# Shaping a minibinder against a ribonuclease P protein

The target is the protein component of ribonuclease P, the enzyme that trims precursor tRNAs, from a Candidatus Saccharibacteria bacterium. The site spans a beta sheet and neighboring helices and loops, mixing hydrophobic patches with many arginines and lysines.

Target sequence: MLQFQNRFHGHSSLKYVYKHGVSQRSRMITVRSIHNPRRQHARFAVVVSKKILKSAVGRNRIRRRVYEVIRQELPKLKPSHDVVVLIFSSEVRDIPFTDLQENMCSLLDRAGLYREQR

Starting minibinder, 93 residues: HENYSEEQKERFRHEANLFVAIVLFNGIREADSEEDREYYRDLLEILVDMVENVDGFLKFMEDLEFDDPEMEKELLALVREFAKKKKEREAQQ

Folding the sequences together gives this model.
């Protein structure tokens, strides 16, 4: 499909990604996502700022805790999305897991990523 | 009516540019053909050409740690390559 539309319209394709990307922010976390119909499952990238915490062990703990939320929520989430989770607060290392989960679930919900229930 | 500082606006632009770069890089890795791979690579180069403060964007990216270290390394290498080409073209003026 992209082959037939692959012309001298590179800027138009980039504008599409910017326009249709959805961003939601909290004090600690930013979630950005876009629908990708070629993807069977939601795909996550988790990105942590090195500036918020010098300890590599601490940053790895942040990633593990964020991944645990994603893992628990994934069955409830829409497929066919690229999702990037950006972490800019060291609080994510140590806040109660339920608070982290509430924060992330709020962002995912506001981004429209949850499946509808009937 | 909320006003963002110029520093905040710059950070948000870098975040948006990073998101687009990751989406395009996912396209490169998952391309079914060389034609599609070159398409996504060309789009990534166009993105870097459009970045107003490419040195600031590179510093922003260098301060990040990705959960996928191969993506981190490869994407940063591509952005550096395209930034170098952009500067070389501008230096010819």
């Amino acid at each position: 499909m992209l082959q037939f539309q692959n012309r001298f319209h590179g800027h138009s394709s980039l504008k599409y990604v910017y326009k249709h990307g959805v961003s939601q922010r909290s004090r600690m976390i930013t979630v950005r996502s876009i629908h990708n119909p070629r993807r069977q499952h939601a795909r996550f990238a988790v990105v942590v700022s090195k500036k918020i915490l010098k300890s590599a062990v601490g940053r790895n703990r942040i990633r593990r805790r964020v991944y645990e939320v994603i893992r628990q929520e994934l069955p409830k989430l829409k497929p066919s999305h690229d999702v990037v989770v950006l972490i800019f607060s060291s609080e994510v290392r140590d806040i109660p897991f339920t608070d982290l989960q509430e924060n992330m679930c709020s962002l995912l919900d506001r981004a429209g990523l949850y499946r509808e229930q009937r | 009516h909320e006003n963002y500082s110029e520093e905040q606006k710059e950070r948000f632009r870098h975040e948006a540019n990073l998101f687009v770069a990751i989406v395009l890089f996912n396209g490169i890795r998952e391309a079914d053909s060389e034609e599609d791979r070159e398409y996504y690579r060309d789009l990534l180069e166009i993105l870097v050409d459009m970045v107003e403060n490419v040195d600031g964007f590179l510093k922003f990216m260098e301060d990040l740690e990705f959960d996928d270290p191969e993506m981190e390394k490869e994407l940063l290498a591509l952005v550096r390559e395209f930034a170098k080409k952009k500067k070389e073209r501008e230096a010819q003026q």

Every structure here is computed, and every gain or loss in binding is a prediction rather than a measurement. Each round alters the template, the best design so far, and is compared with it. Changes always refer to the binder.

## The first helix and the target's sheet

What does Phe12Gln do to a first-helix position whose ring rests against the target's Arg25?

Result: Predicted binding is essentially unchanged, and the template stays. Glutamine also lies against Arg25, suggesting that this contact needs no aromatic ring.

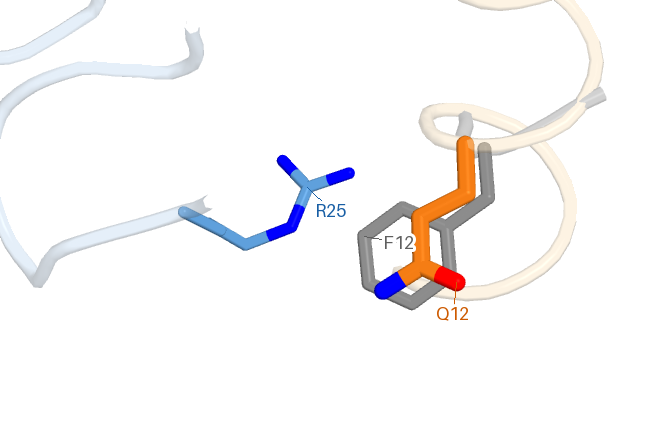
Phe12Gln beside the target's Arg25, with the old side chain gray, the new one orange and target residues blue. The close-ups each come from a single predicted structure, whose polar contacts are dashed; the description keeps to bonds found in a majority of the models.

How does Glu15Gln + Leu64Phe fare? Glu15 forms a salt bridge with the target's Arg25 and touches Leu86 and Phe88. Leu64, on the binder's strand, meets the target's Val47, Ser49 and Phe88.

Result: The pair is predicted to bind far worse and is dropped. Gln15 keeps only Phe88, while Phe64 adds Val48 and Leu86. The lost salt bridge or crowding by the ring could be responsible.

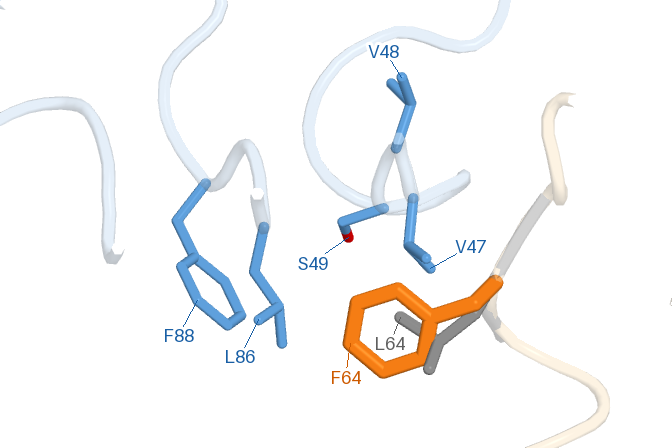
Leu64Phe among the target's Val47, Val48, Ser49, Leu86 and Phe88.

What follows from Phe12Thr + Glu30Leu, replacing the ring beside the target's Arg25 and an acid paired with its Arg39 and Arg43?

Result: The modelled interface holds level, and neither change is kept. Thr12 only grazes the target's Arg32, while Leu30 leans on Arg39 and Arg43. Nonpolar contact with their long side chains may offset the lost charge pairing.

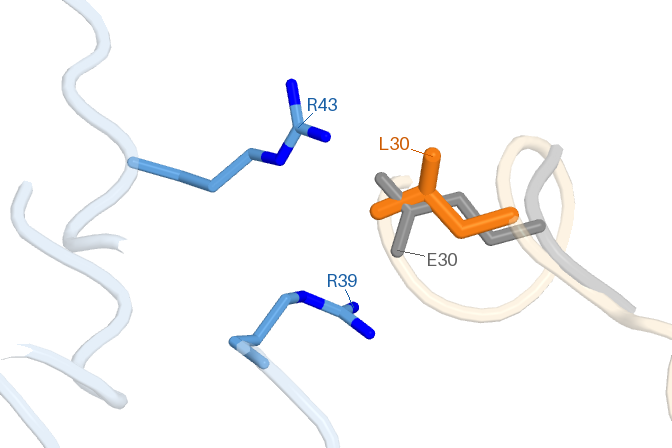
Glu30Leu with the target's Arg39 and Arg43.

What about Phe19Ile + Glu35Asp? Phe19 covers Arg32, Ser33, Ile34 and Val84 on the target's sheet, whereas Glu35, in the binder's second helix, has no lasting partner.

Result: The modelled interface deteriorates sharply, so the template stands. Ile19 loses Ser33, Asp35 stays unengaged, and binder Val23 gains the target's Asp82. Isoleucine probably covers the sheet less well than a flat ring, though the changes are not tested separately.

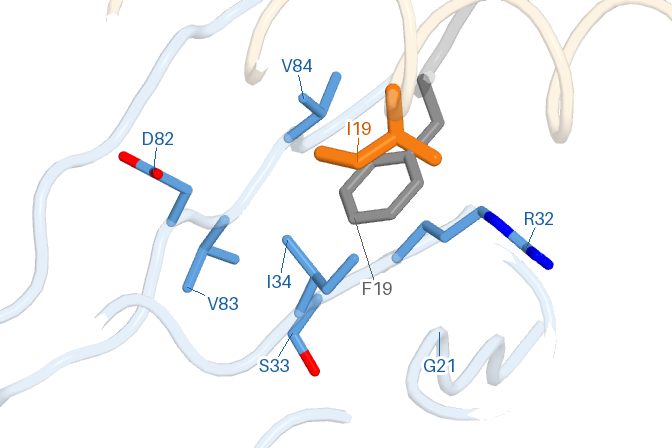
Phe19Ile near the target's Arg32, Ser33, Ile34 and Val84.

Does Glu30Asp, shortening the acid that pairs with the target's Arg39 and Arg43, make a difference?

Result: This design is predicted to bind more tightly and becomes the template. Asp30 makes the same salt bridges, so the contacts alone do not explain the gain. Perhaps the shorter chain gives up less freedom when held between the arginines.

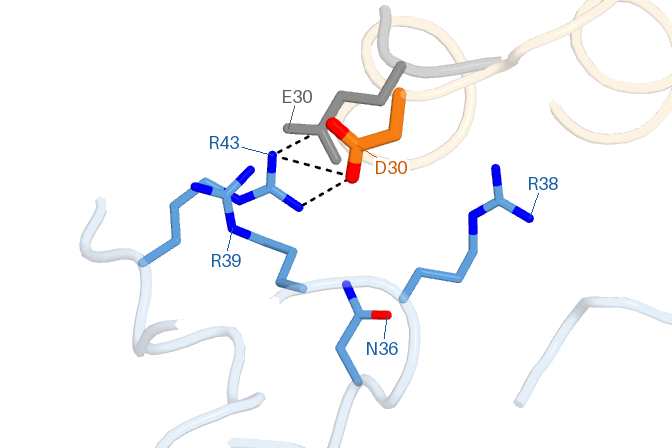
Glu30Asp beside the target's Asn36, Arg38, Arg39 and Arg43.

## The second helix and the target's Leu14 patch

What happens with Ile46Leu, which moves a branch in the side chain touching the target's His11 and Leu14?

Result: The variant is predicted to bind about equally well and is set aside. Leu46 retains those neighbors and reaches Gly10, so the exact hydrophobic shape seems unimportant here.

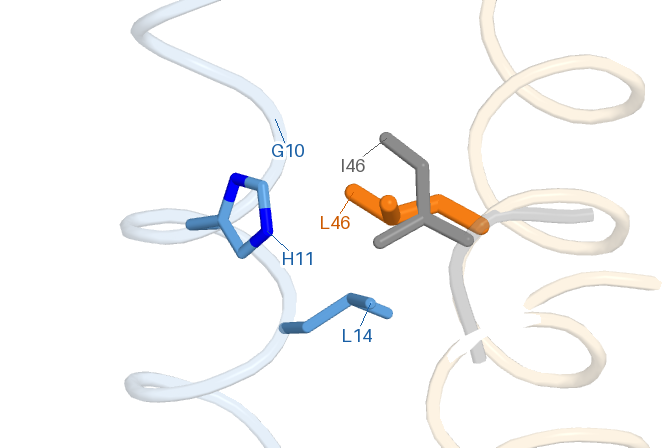
Ile46Leu with the target's Gly10, His11 and Leu14.

How does Met50Phe play out, putting a ring where a flexible chain meets the target's His11?

Result: The modelled interface neither improves nor deteriorates, and methionine remains. Phe50 still touches just His11, apparently finding no use for its extra bulk.

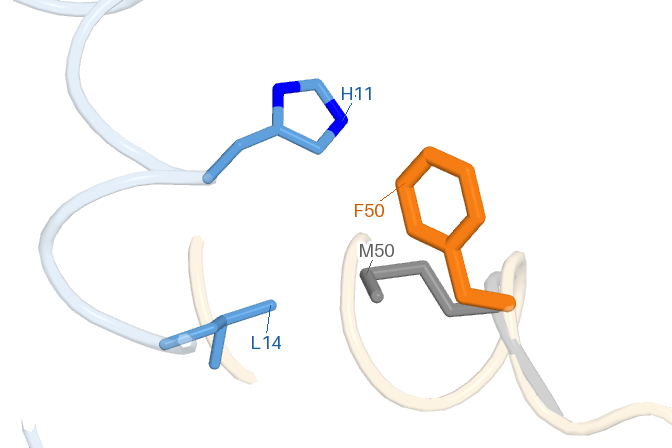
Met50Phe near the target's His11 and Leu14.

What comes of Glu35Lys + Ile46Glu? Glu35 has no regular contact, while Ile46 sits against the target's His11 and Leu14.

Result: Together they are predicted to boost binding, and both enter the template. Lys35 finds no stable partner, Glu46 touches only Leu14, and binder Leu24 loses its contact with that leucine. These contacts do not explain the gain, and neither change can be credited alone.

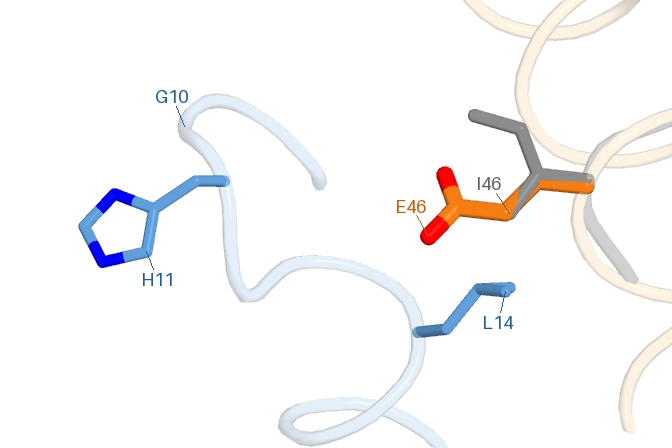
Ile46Glu with the target's Gly10, His11 and Leu14.

## The target's basic patches

What is the effect of Asp30Arg + Phe66Leu? Asp30 pairs with the target's Arg39 and Arg43 and now has a backbone hydrogen bond with Arg38. Phe66, on the binder's strand, rests on the target's Val47.

Result: The design is predicted to bind far more weakly and is discarded. Leu66 keeps Val47, but Arg30 loses the salt bridges and brings positive charge near Arg43. Repulsion is a likely cause, although the smaller Leu66 may contribute.

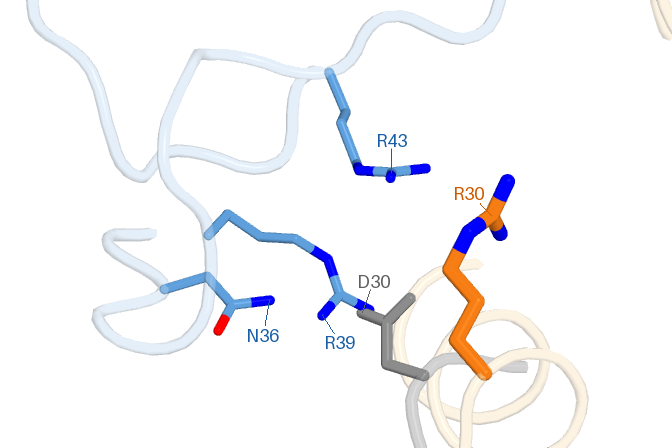
Asp30Arg beside the target's Asn36, Arg39 and Arg43.

Where does Asp63Ser lead? Asp63, just before the binder's strand, forms a salt bridge with the target's Lys51 and a backbone-to-backbone hydrogen bond with Lys50.

Result: Predicted binding holds steady, and aspartate stays. Serine gives up the salt bridge but keeps the backbone bond and still touches Lys51, suggesting that this charge pair is dispensable.

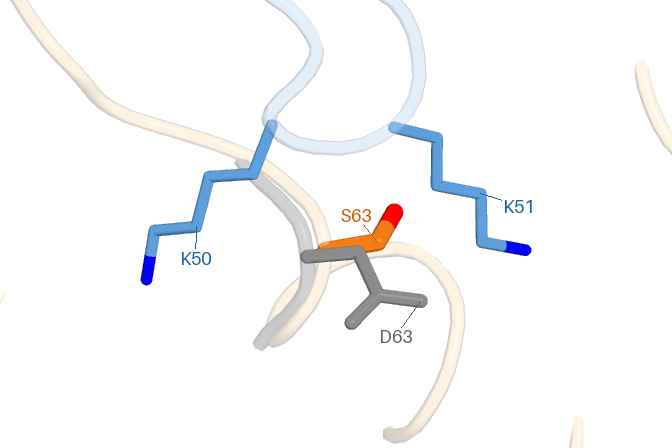
Asp63Ser with the target's Lys50 and Lys51.

How does the binder respond to Asp30Glu + Glu46Thr? Asp30 engages the target's Arg38, Arg39 and Arg43, and Glu46 contacts its Leu14.

Result: The combination is predicted to diminish binding and is not kept. Glu30 preserves the salt bridges without the Arg38 bond, Thr46 still meets Leu14, and binder Val23 loses the target's Val17 and Ile34. This fits the earlier preference for Asp30, though Thr46 may share responsibility.

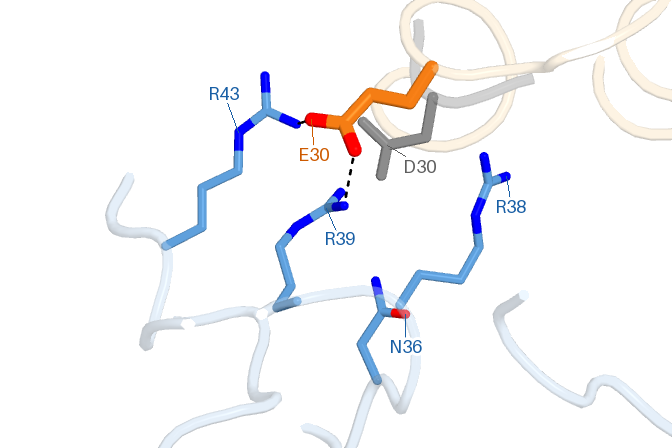
Asp30Glu among the target's Asn36, Arg38, Arg39 and Arg43.

What does Asn26Glu bring to the first helix, where asparagine touches the target's Arg43 and hydrogen bonds to its Asp82?

Result: The modelled interface deteriorates, so Asn26 remains. Glutamate gains a salt bridge with Arg43 but loses the Asp82 bond, and binder Glu15 and Val23 lose some hydrophobic contact. A longer, negative side chain may sit poorly near Asp82, even with an arginine available.

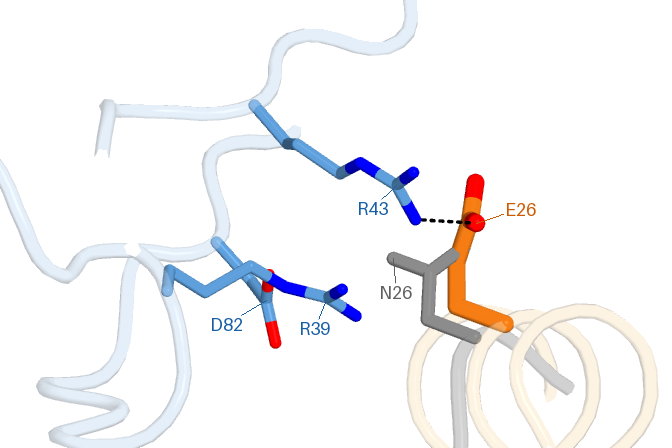
Asn26Glu with the target's Arg39, Arg43 and Asp82.

## Around the target's tyrosines and sheet edge

Does Leu47Phe matter, enlarging a second-helix residue nestled against the target's Leu14 and Tyr18?

Result: It is predicted to bind much as before, and leucine is retained. Phe47 touches Leu14 but no longer Tyr18, so the ring seems tolerated without extending the interface.

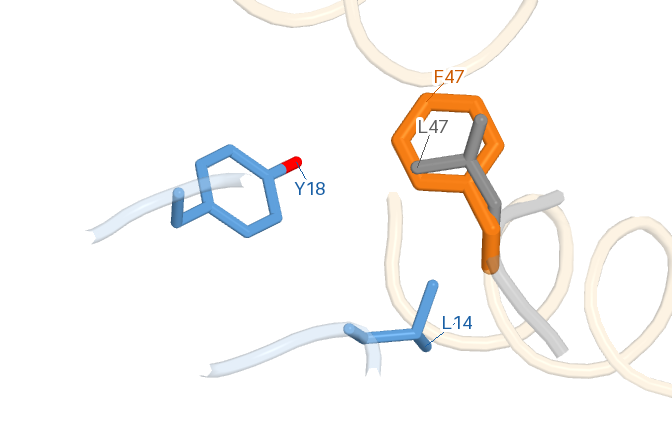
Leu47Phe beside the target's Leu14 and Tyr18.

What do Lys35Trp + Glu65Leu do together? Lys35 has no settled contact. Glu65 bonds backbone to backbone with the target's Val48, lies along Lys50 and forms salt bridges with Arg59 and Arg63.

Result: This pair is predicted to bind worse and is left behind. Trp35 reaches the target's Asn6, while Leu65 keeps Val48 and Lys50 but loses the arginines. The missing salt bridges are a plausible cause, though an effect of tryptophan cannot be excluded.

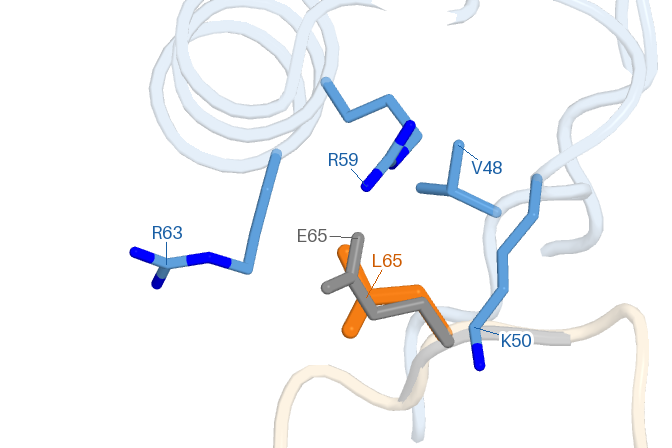
Glu65Leu with the target's Val48, Lys50, Arg59 and Arg63.

How does Asp67Tyr fare just past the binder's strand? Asp67 touches the target's Ala45 and hydrogen bonds to its Val46 backbone and its Tyr67.

Result: The modelled interface comes out about even, and the template stands. The new tyrosine keeps the backbone pairing with Val46 and lies against the target's Arg63, Arg64 and Tyr67. Broader surface contact may compensate for the lost side-chain hydrogen bonds.

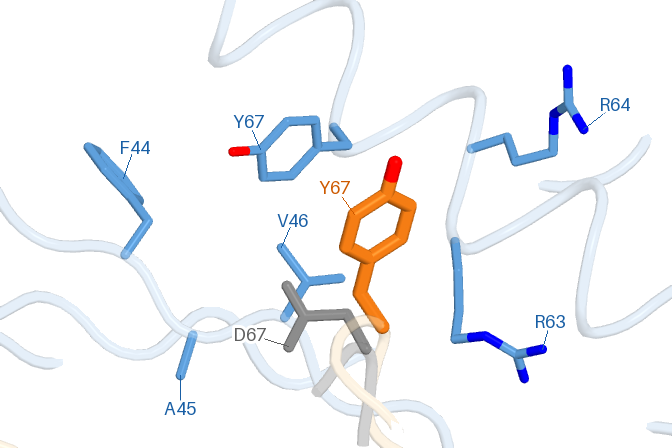
Asp67Tyr near the target's Val46, Arg63, Arg64 and Tyr67.

## The start of the first helix

What happens when Phe12Leu puts a smaller hydrophobic group in place of the ring against the target's Arg25?

Result: Predicted binding is about the same, so Phe12 stays. Leucine merely brushes the target's Arg25 and Arg32. Taken with glutamine and threonine, this suggests that the position contributes little.

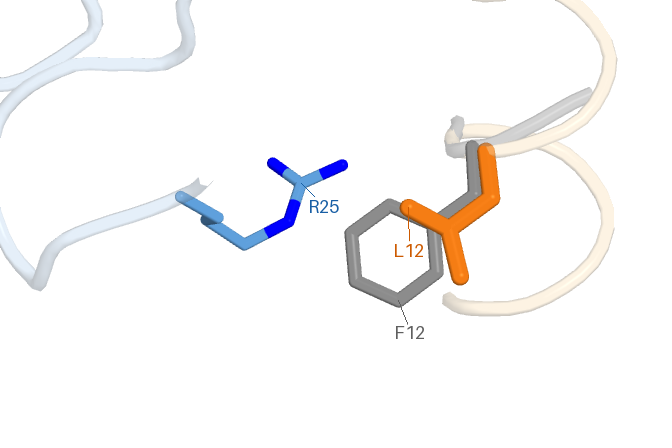
Phe12Leu beside the target's Arg25.

And what of Asn17Glu, replacing an amide that hydrogen bonds to the target's Tyr18?

Result: The change is predicted neither to boost nor to diminish binding and is not adopted. Glu17 makes only glancing contact with Tyr18, and binder Asn26 loses its bond to the target's Asp82. Neither hydrogen bond appears essential.

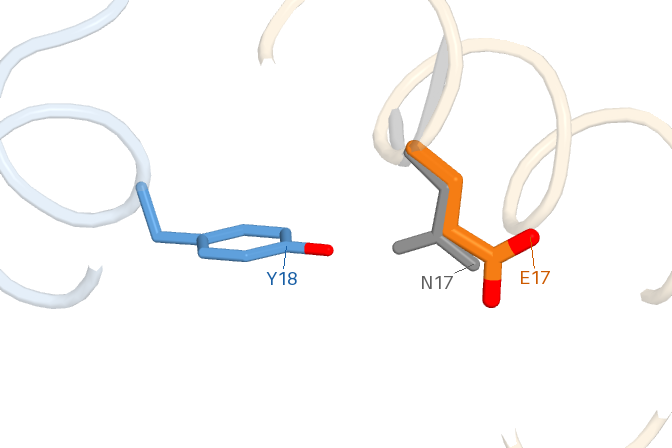
Asn17Glu beside the target's Tyr18.

## The whole interface

The best design carries Glu30Asp + Glu35Lys + Ile46Glu. It is predicted to bind far better than the starting design, and its interface is modelled with confidence.

Its sequence: HENYSEEQKERFRHEANLFVAIVLFNGIRDADSEKDREYYRDLLEELVDMVENVDGFLKFMEDLEFDDPEMEKELLALVREFAKKKKEREAQQ

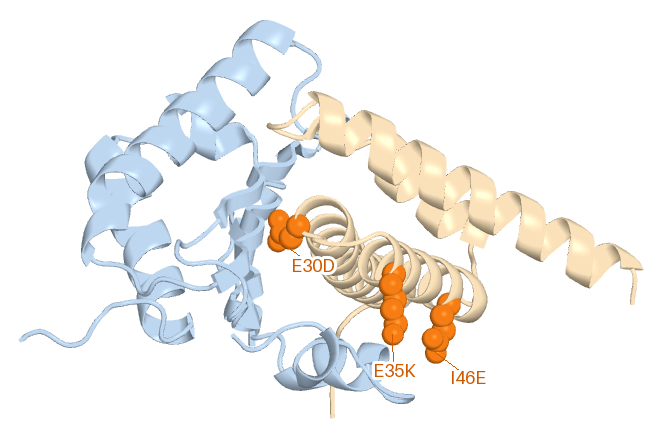
The final complex, with the target pale blue, the binder pale orange and the side chains changed by Glu30Asp + Glu35Lys + Ile46Glu as orange spheres.

The predictions favor a short acid at binder position 30, facing the target's Arg39 and Arg43. This is the only gain traced to a single change. They also favor Lys35 and Glu46 together, for reasons the contacts leave open.

The modelled hydrophobic core places binder Phe19 and Ile22 on the target's sheet, with Val20, Val23, Leu43 and Leu47 around the target helix bearing Leu14, Val17 and Tyr18. Binder residues 63, 65 and 67 pair with the target's backbone along the sheet edge. Paired changes suggest, without proving, that it pays to keep a ring at 19, leucine at 64, and acids at 15 and 65 opposite arginines. Binder positions 12, 17, 47, 50, 63 and 67 tolerate the replacements tried.

The predictions argue against glutamate at binder position 26, near the target's Asp82, and probably against positive charge at 30. Even on this arginine-rich surface, they favor an acid only where its length and neighbors suit it.